# Remodelling a nanobody against an MmcQ/YjbR family protein

The target was a bacterial MmcQ/YjbR family DNA-binding protein.

Target sequence: MNAEDFRRIALGMADAAEGAHMGHPDFRVNGRIFATIHPDHQFGMVKLTPDQQERFVREHRATFAPEKGAWGRQGCTSVRLETADEDTLGEAMTLAWQNTATTRAAGRPRVKAARATRSSRKR

Starting nanobody, numbered sequentially along the chain: QWQLVESGGGLVQAGGSLRLSCTASGFGSLGYRSGWYRQTAGNEREWVAFIFKGHLTFYADSVKGRFTISRDNAKNTVYLQMNSLKPEDTAVYYCAAVERGRAGLSWGQGTPVTVSS

A model of the two together, with the target as the first chain:
């Protein structure tokens, strides 16, 4: 995929808005960033939880990696756009959006990310 | 043109079961996310369940353990198995899905479900 594909998927999230952070595109819900595009346009970033990050990195080593430092430890996850596919990026983006939207929804029931289980088992 | 078509709604007694289906027709296919919302008169649509193409599933607390979402990617179809139905599950159920290569959710027309005591 490329930066335009990343942008399309990010702006497809409910109430998502595009902004800029230090001259680079960011994507926000309720004023909070859930995704960004790196200056080189070769990588994006999605704000996953640490548990979600671990799963995506384990399952998609060529595409997902923790961001450097404390950002990475908190779940911010880099995405190599060249190797990303729409289905995997769409899942990661939806989770990032959901994590960010639910932290702002004061007075509304929190949308829980159910503990996900992959149903595929090898026989 | 891509459309979502729901079926399987109807009248059922409390404690009963229904299976809803939603099929994407026309050009395109189900994208990375699909699911079900429901709406009662005078209220906003509320999220019920969604499923990713990789079969990762999420449920609202009010239906967890009673409803099961699944998808058949080859048939472009998403299902909602609703068990142990309660009168408070009475609503119009809407299919919502991302079309591959497009932004945002598309919606079906809705299928009414009535659970009587």
């Amino acid at each position: 995929m490329n930066a335009e594909d990343f942008r399309r998927i990010a702006l497809g999230m409910a109430d998502a808005a595009e902004g800029a952070h230090m001259g680079h595109p960011d994507f926000r819900v309720n004023g909070r960033i859930f995704a960004t595009i790196h200056p080189d346009h070769q990588f994006g970033m999605v704000k996953l939880t640490p548990d979600q990050q671990e799963r995506f990195v384990r399952e998609h080593r060529a595409t997902f990696a923790p961001e450097k430092g404390a950002w990475g430890r908190q779940g911010c996850t880099s995405v190599r756009l060249e190797t990303a596919d729409e289905d995997t990026l769409g899942e990661a983006m939806t989770l990032a959006w959901q994590n960010t939207a639910t932290t702002r929804a004061a007075g509304r029931p929190r949308v829980k990310a159910a503990r996900a289980t992959r149903s595929s088992r090898k026989r | 043109q891509w459309q979502l078509v729901e079926s399987g709604g109807g009248l059922v007694q409390a404690g009963g079961s229904l299976r809803l289906s939603c099929t994407a027709s026309g050009f395109g296919s189900l994208g990375y996310r699909s699911g079900w919302y429901r709406q009662t008169a005078g209220n906003e649509r509320e999220w019920v369940a969604f499923i990713f193409k990789g079969h990762l599933t999420f449920y609202a607390d009010s239906v967890k353990g009673r409803f099961t979402i699944s998808r058949d990617n080859a048939k472009n179809t998403v299902y909602l198995q609703m068990n142990s139905l309660k009168p408070e599950d009475t609503a119009v159920y809407y299919c919502a899905a991302v079309e591959r290569g497009r932004a945002g959710l598309s919606w079906g027309q809705g299928t009414p479900v009535t659970v009587s005591s």

All structures and effects on binding described here were computed rather than measured.

## 1. Tyr32Phe

The first mutant removed the hydroxyl from the nanobody's Tyr32, a CDR1 residue lying against target Met13, Asp87 and Gly90. Predicted affinity fell, and the starting design remained the reference. The mutant could not be placed reliably on the target. The hydroxyl may have helped in this setting, although the contacts did not show how.

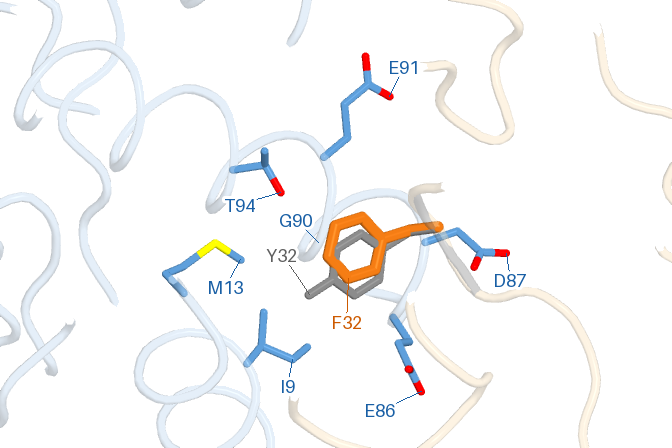
Tyr32Phe laid onto the reference pose near target Met13, Asp87 and Gly90, with the old side chain gray, the new one orange and target residues blue. Each close-up shows one of several predicted models, with close polar atoms joined by dashes; the discussion ignores those that don't recur across predictions.

## 2. Tyr32Ile and Arg33Gly

Isoleucine replaced Tyr32, while its CDR1 neighbor Arg33, which rested on target Thr94, became glycine. The pair was predicted to impair binding severely, and no dependable pose emerged. Losing a ring and a long side chain together probably stripped surface from the loop, and glycine may have loosened it.

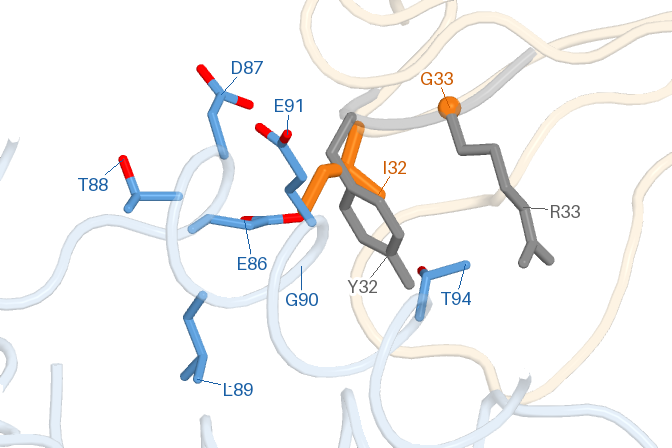
Tyr32Ile and Arg33Gly superimposed on the reference pose, beside target Asp87, Gly90 and Thr94.

## 3. Tyr32Lys and Arg102Tyr

Here Tyr32 became lysine, and CDR3 Arg102, which grazed target Arg8, became tyrosine. This mutant was predicted to bind much more weakly. Its placement was uncertain, so there was no evidence that the lysine paired with nearby target Asp87. A flexible, charged chain may be a poor substitute for the ring, though Arg102Tyr could also have contributed.

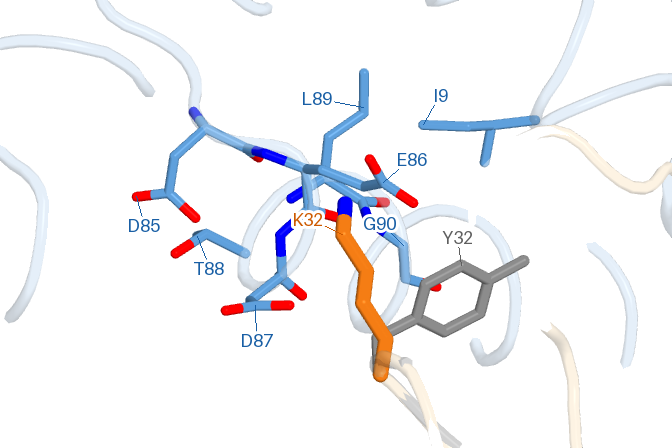
Tyr32Lys laid onto the reference pose, with target Glu86, Asp87 and Gly90.

## 4. Tyr32Glu and Lys53Arg

Glutamate at position 32 was combined with arginine in place of CDR2 Lys53, which lay against target Asp87 and formed a salt bridge with it. The combination was computed to be strongly unfavorable and gave no well-defined complex. Repulsion between the new carboxylate and target Glu86 and Asp87 is plausible, but cannot be separated from the change at 53.

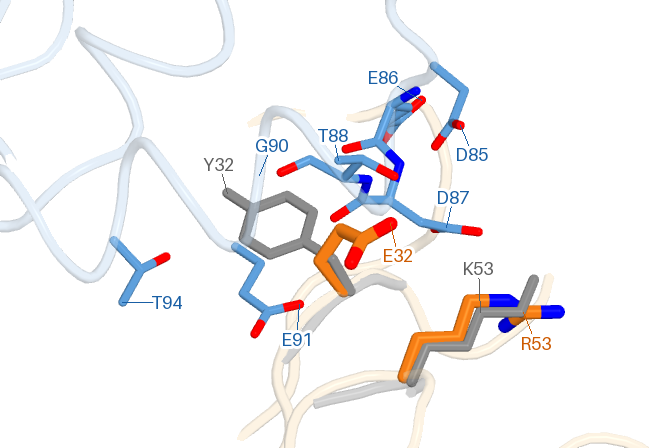
Tyr32Glu and Lys53Arg overlaid on the reference pose, near target Glu86, Asp87 and Glu91.

## 5. Phe52Leu

In CDR2, Phe52 sat on Glu91 and Thr94 of a target helix. Replacing it with leucine was predicted to improve binding, and this mutant became the reference.

The pose shifted, with Leu52 keeping those partners and also reaching target Leu95. Elsewhere, nanobody Tyr32 gained contact with target Glu86, and nanobody Gly54 made a backbone hydrogen bond to target Glu91. A smaller but still hydrophobic side chain probably let CDR2 settle more snugly against the helix.

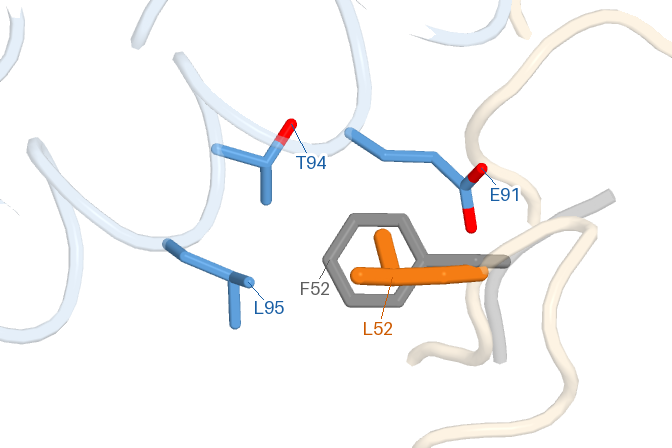
Phe52Leu beside target Glu91, Thr94 and Leu95.

## 6. Leu52Asn

The new Leu52, in contact with target Glu91, Thr94 and Leu95, was changed to asparagine. Predicted affinity fell sharply, and the nanobody had no convincing placement. Asparagine is close to leucine in size but polar, which suggests that this position depends on nonpolar contact with the target's leucine and the carbon atoms of its neighbors.

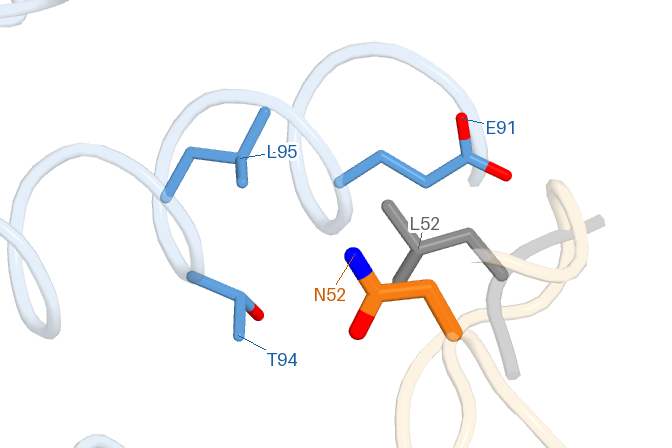
Leu52Asn with target Glu91, Thr94 and Leu95.

## 7. Val98Phe

Val98 in CDR3, which only brushed target Glu86, was enlarged to phenylalanine. The replacement was computed to be unfavorable and was not kept. The ring reached target Gly12, and the pose shifted. Accommodating it in this background may have cost more than the new contact returned.

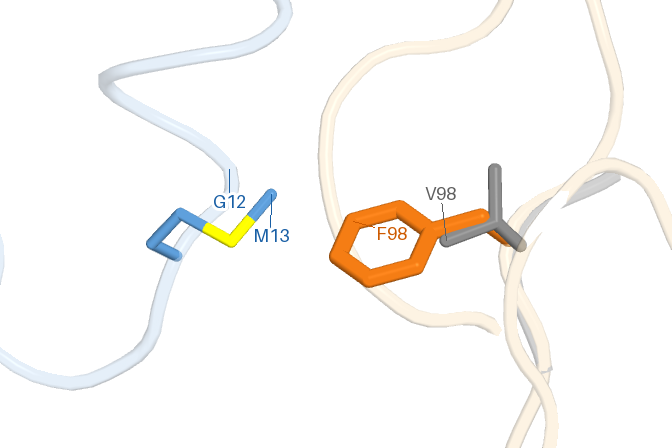
Val98Phe near target Gly12 and Met13, with the old binder laid onto the new pose.

## 8. Tyr32Leu

In the Leu52 reference, Tyr32 touched target Met13, Glu86, Asp87 and Gly90. With leucine there, the nanobody was predicted to bind far more weakly, and no reliable complex was obtained. Hydrophobicity alone was apparently insufficient. Glycine leaves a helix's backbone exposed, and a flat ring may cover target Gly90 better than a branched chain can.

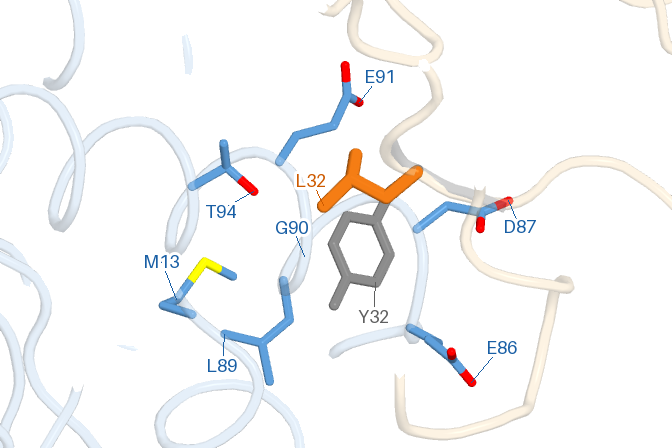
Tyr32Leu placed on the reference pose, facing target Met13, Glu86, Asp87 and Gly90.

## 9. Tyr32Ile

Isoleucine was next tried alone in place of the same tyrosine. It was predicted to impair binding greatly, again leaving the pose unresolved. With no accompanying replacement to share the blame, this strengthened the inference that position 32 needed an aromatic shape.

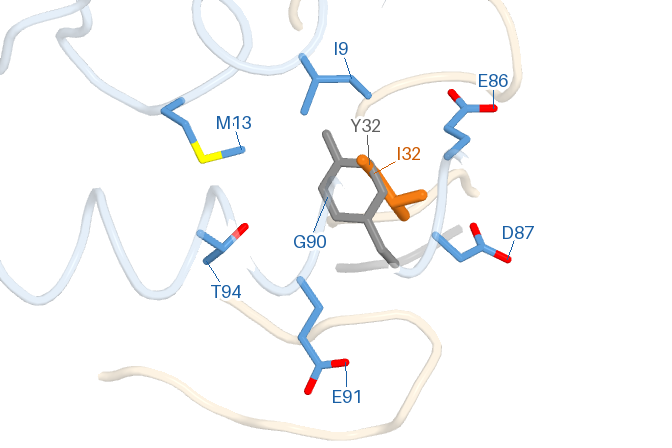
Tyr32Ile among target Ile9, Met13, Asp87 and Gly90.

## 10. Arg33Leu and Val98Phe

This mutant combined Val98Phe with leucine in place of Arg33. In the reference, Arg33 made only glancing contact with target Gly12, Met13 and Thr94, as Val98 did with target Glu86. Predicted affinity rose, and both replacements passed into the new reference.

The nanobody adopted a different pose, with Phe98 against target Gly12 and Leu33 lightly touching target Met13 and Thr94. Comparison with mutant 7 shows that Arg33Leu helped when Phe98 was present, but it was never tried alone. Perhaps removing a long, charged side chain beside this nonpolar patch allowed an orientation that suited the ring.

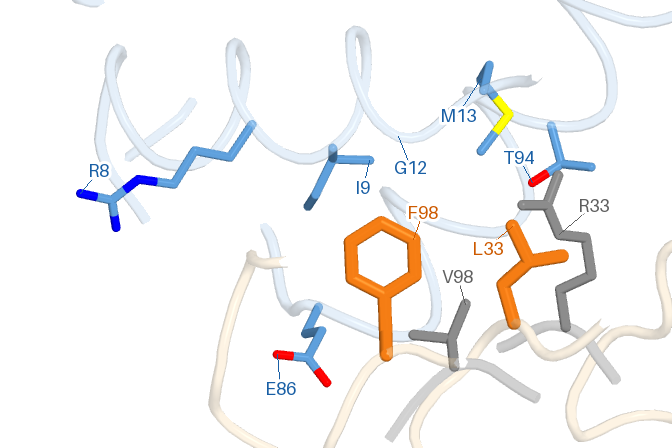
Arg33Leu and Val98Phe with target Ile9, Gly12, Met13 and Thr94.

## 11. Tyr32Thr and Leu56Thr

Threonine replaced both Tyr32, now against target Ile9, Glu86, Asp87 and Gly90, and CDR2 Leu56, which skimmed target Leu95. The mutant was predicted to bind more weakly. Thr32 retained only target Gly90 and Thr56 had no persistent partner, although nanobody Phe98 gained target Ile9. Lost coverage at 32 seems the likelier cause, but neither replacement was isolated.

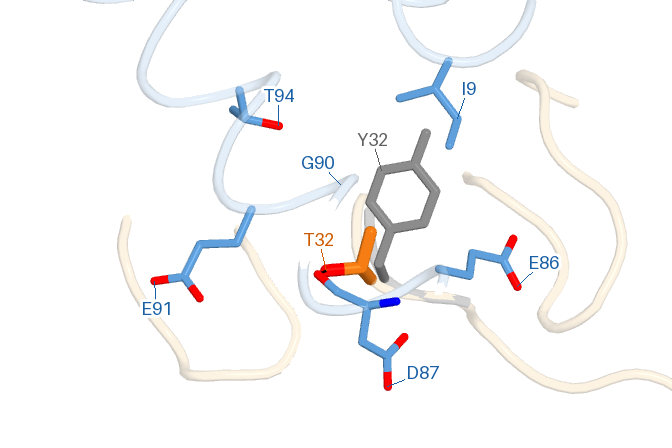
Tyr32Thr near target Ile9, Glu86, Asp87 and Gly90.

## 12. Tyr32Phe

Tyr32, still lying on target Ile9, Glu86, Asp87 and Gly90, was changed to phenylalanine. The replacement was computed to be favorable and was carried forward into the reference.

Phe32 contacted target Ile9, Met13 and Gly90, while nanobody Phe98 gained target Ile9 and nanobody Ala103 gained target Asp5. The same replacement had lowered predicted affinity in mutant 1. The intervening changes of pose had probably brought the ring within reach of a more nonpolar seat, where a hydroxyl was a liability.

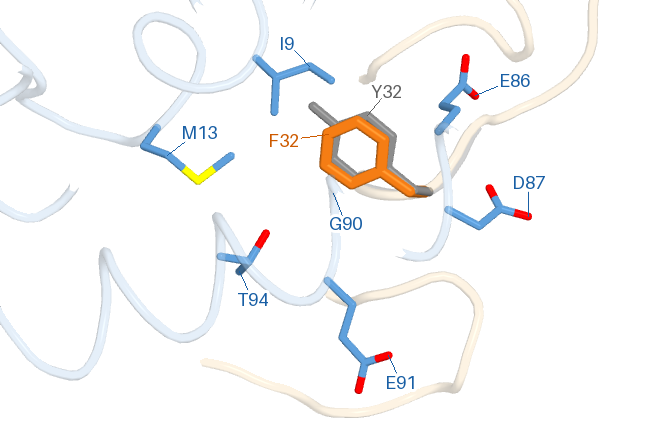
Tyr32Phe beside target Ile9, Met13 and Gly90.

## 13. Phe50Ile

Phe50 of CDR2, which leaned on target Ala14 and Trp97, became isoleucine. Predicted affinity fell. Ile50 kept the tryptophan but lost the alanine, and a new contact between nanobody Phe32 and target Glu86 did not compensate. The ring's reach was probably needed to span the target's loop and helix.

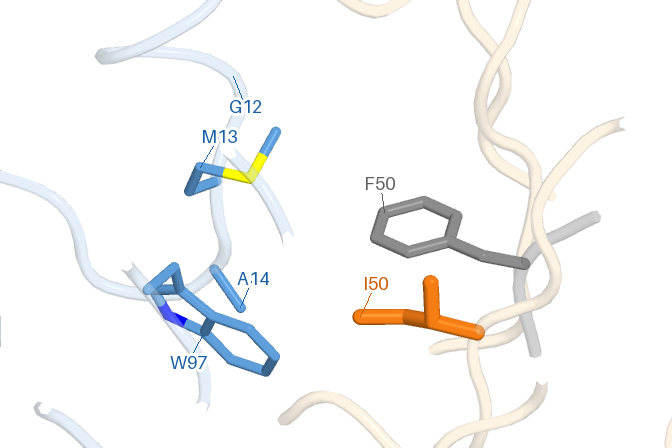
Phe50Ile with target Ala14 and Trp97.

## 14. Leu56Thr and Phe58Thr

In CDR2, threonines replaced Leu56, in slight contact with target Leu95, and Phe58, which covered target Thr94, Leu95 and Gln98. Together they were predicted to impair binding severely.

Thr58 held only target Gln98, albeit with a hydrogen bond, and Thr56 grazed target Arg55 and Leu95. The pose shifted: nanobody Phe32, Leu52 and Lys53 gained packing against target Glu86, Leu95 and Asp87, respectively, but nanobody Leu33 left target Met13, and framework Tyr37 and Trp47 left target Ala14. Losing the Phe58 ring may have tipped the nanobody away from that loop, though a part for Leu56Thr cannot be excluded.

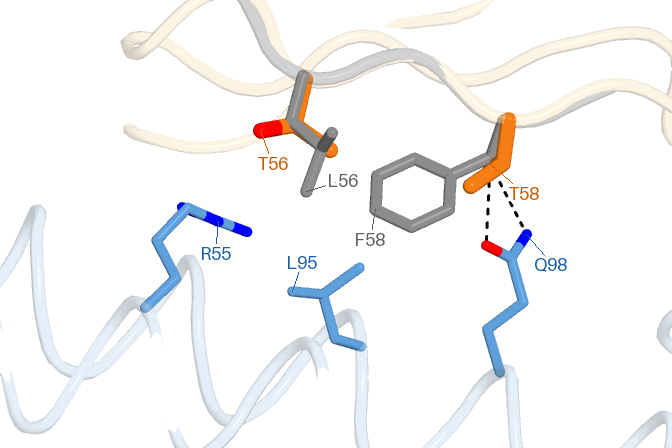
Leu56Thr and Phe58Thr near target Arg55, Leu95 and Gln98, with the old binder laid onto the new pose.

## 15. Glu99Asp

CDR3 Glu99, marginally in contact with target Glu86, was shortened to aspartate. Predicted affinity was essentially unchanged, and the reference stood. Asp99 stayed just as peripheral, while nanobody Phe32 picked up target Glu86. With the charge conserved and little contact at stake, side-chain length probably mattered little.

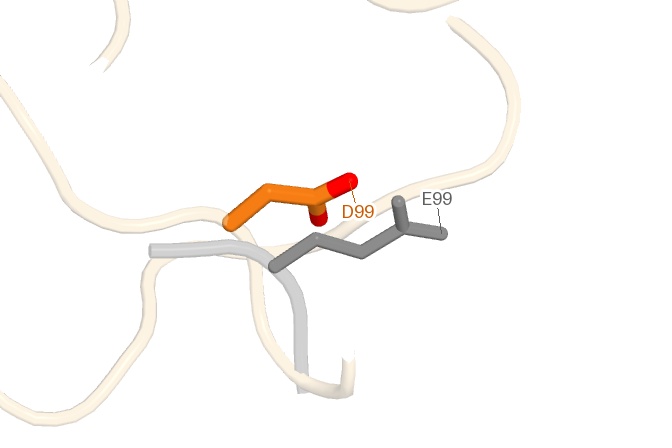
Glu99Asp, with no target residue close enough to be drawn.

## 16. Arg102Lys

Lysine replaced Arg102, which in this pose just reached target Glu86. The change was computed to be about neutral and was not adopted. Lys102 made the same faint contact, suggesting that arginine's guanidinium group had no special role here.

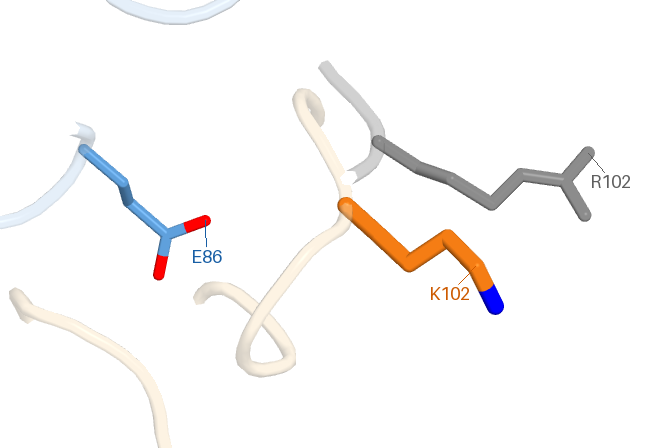
Arg102Lys beside target Glu86.

## 17. Arg100His

Arg100 in CDR3, which formed a salt bridge with target Asp87, became histidine. The mutant was predicted to bind about as tightly as the reference, which was retained. His100 hydrogen-bonded to target Glu86 instead. The new bond may have offset the lost one, or the salt bridge may have contributed little.

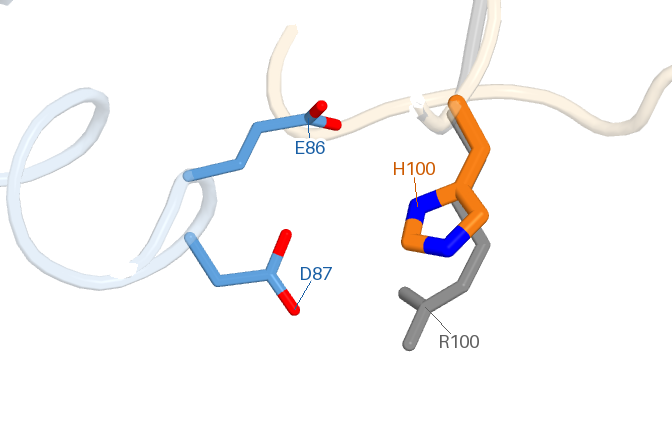
Arg100His with target Glu86 and Asp87.

## The best design and what the predictions favor

Mutant 12, carrying Tyr32Phe, Arg33Leu, Phe52Leu and Val98Phe, was the best overall. It was predicted to bind far more tightly than the starting nanobody, with a confidently modelled interface.

Final sequence: QWQLVESGGGLVQAGGSLRLSCTASGFGSLGFLSGWYRQTAGNEREWVAFILKGHLTFYADSVKGRFTISRDNAKNTVYLQMNSLKPEDTAVYYCAAFERGRAGLSWGQGTPVTVSS

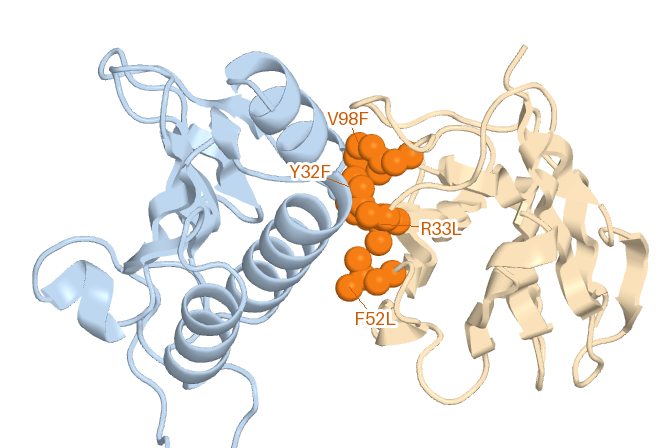
The whole final complex, with the target pale blue, the nanobody pale orange and side chains that differ from the start as orange spheres.

The predictions favor a largely hydrophobic binding face. Phenylalanines at nanobody positions 32 and 98, accompanied by Leu33, cover the target patch formed by Ile9, Gly12, Met13 and Gly90. These choices depend on context: Phe98 was favored only alongside Leu33, and Phe32 surpassed tyrosine only after the pose had changed. A compact, nonpolar Leu52 and a broad Phe58 suit the target helix from Glu91 to Gln98, while the nanobody's aromatic Tyr37, Trp47 and Phe50 gather around target Ala14 and Trp97.

Target Glu86 and Asp87 suit polar partners, supplied here by salt bridges from nanobody Lys53 and Arg100 and a backbone hydrogen bond from Gly101. Modest replacements at nanobody positions 99, 100 and 102 made little predicted difference. The changes to avoid, by these predictions, are a nonaromatic residue at 32, a polar one at 52, and trimming the ring at 50 or the hydrophobic pair at 56 and 58.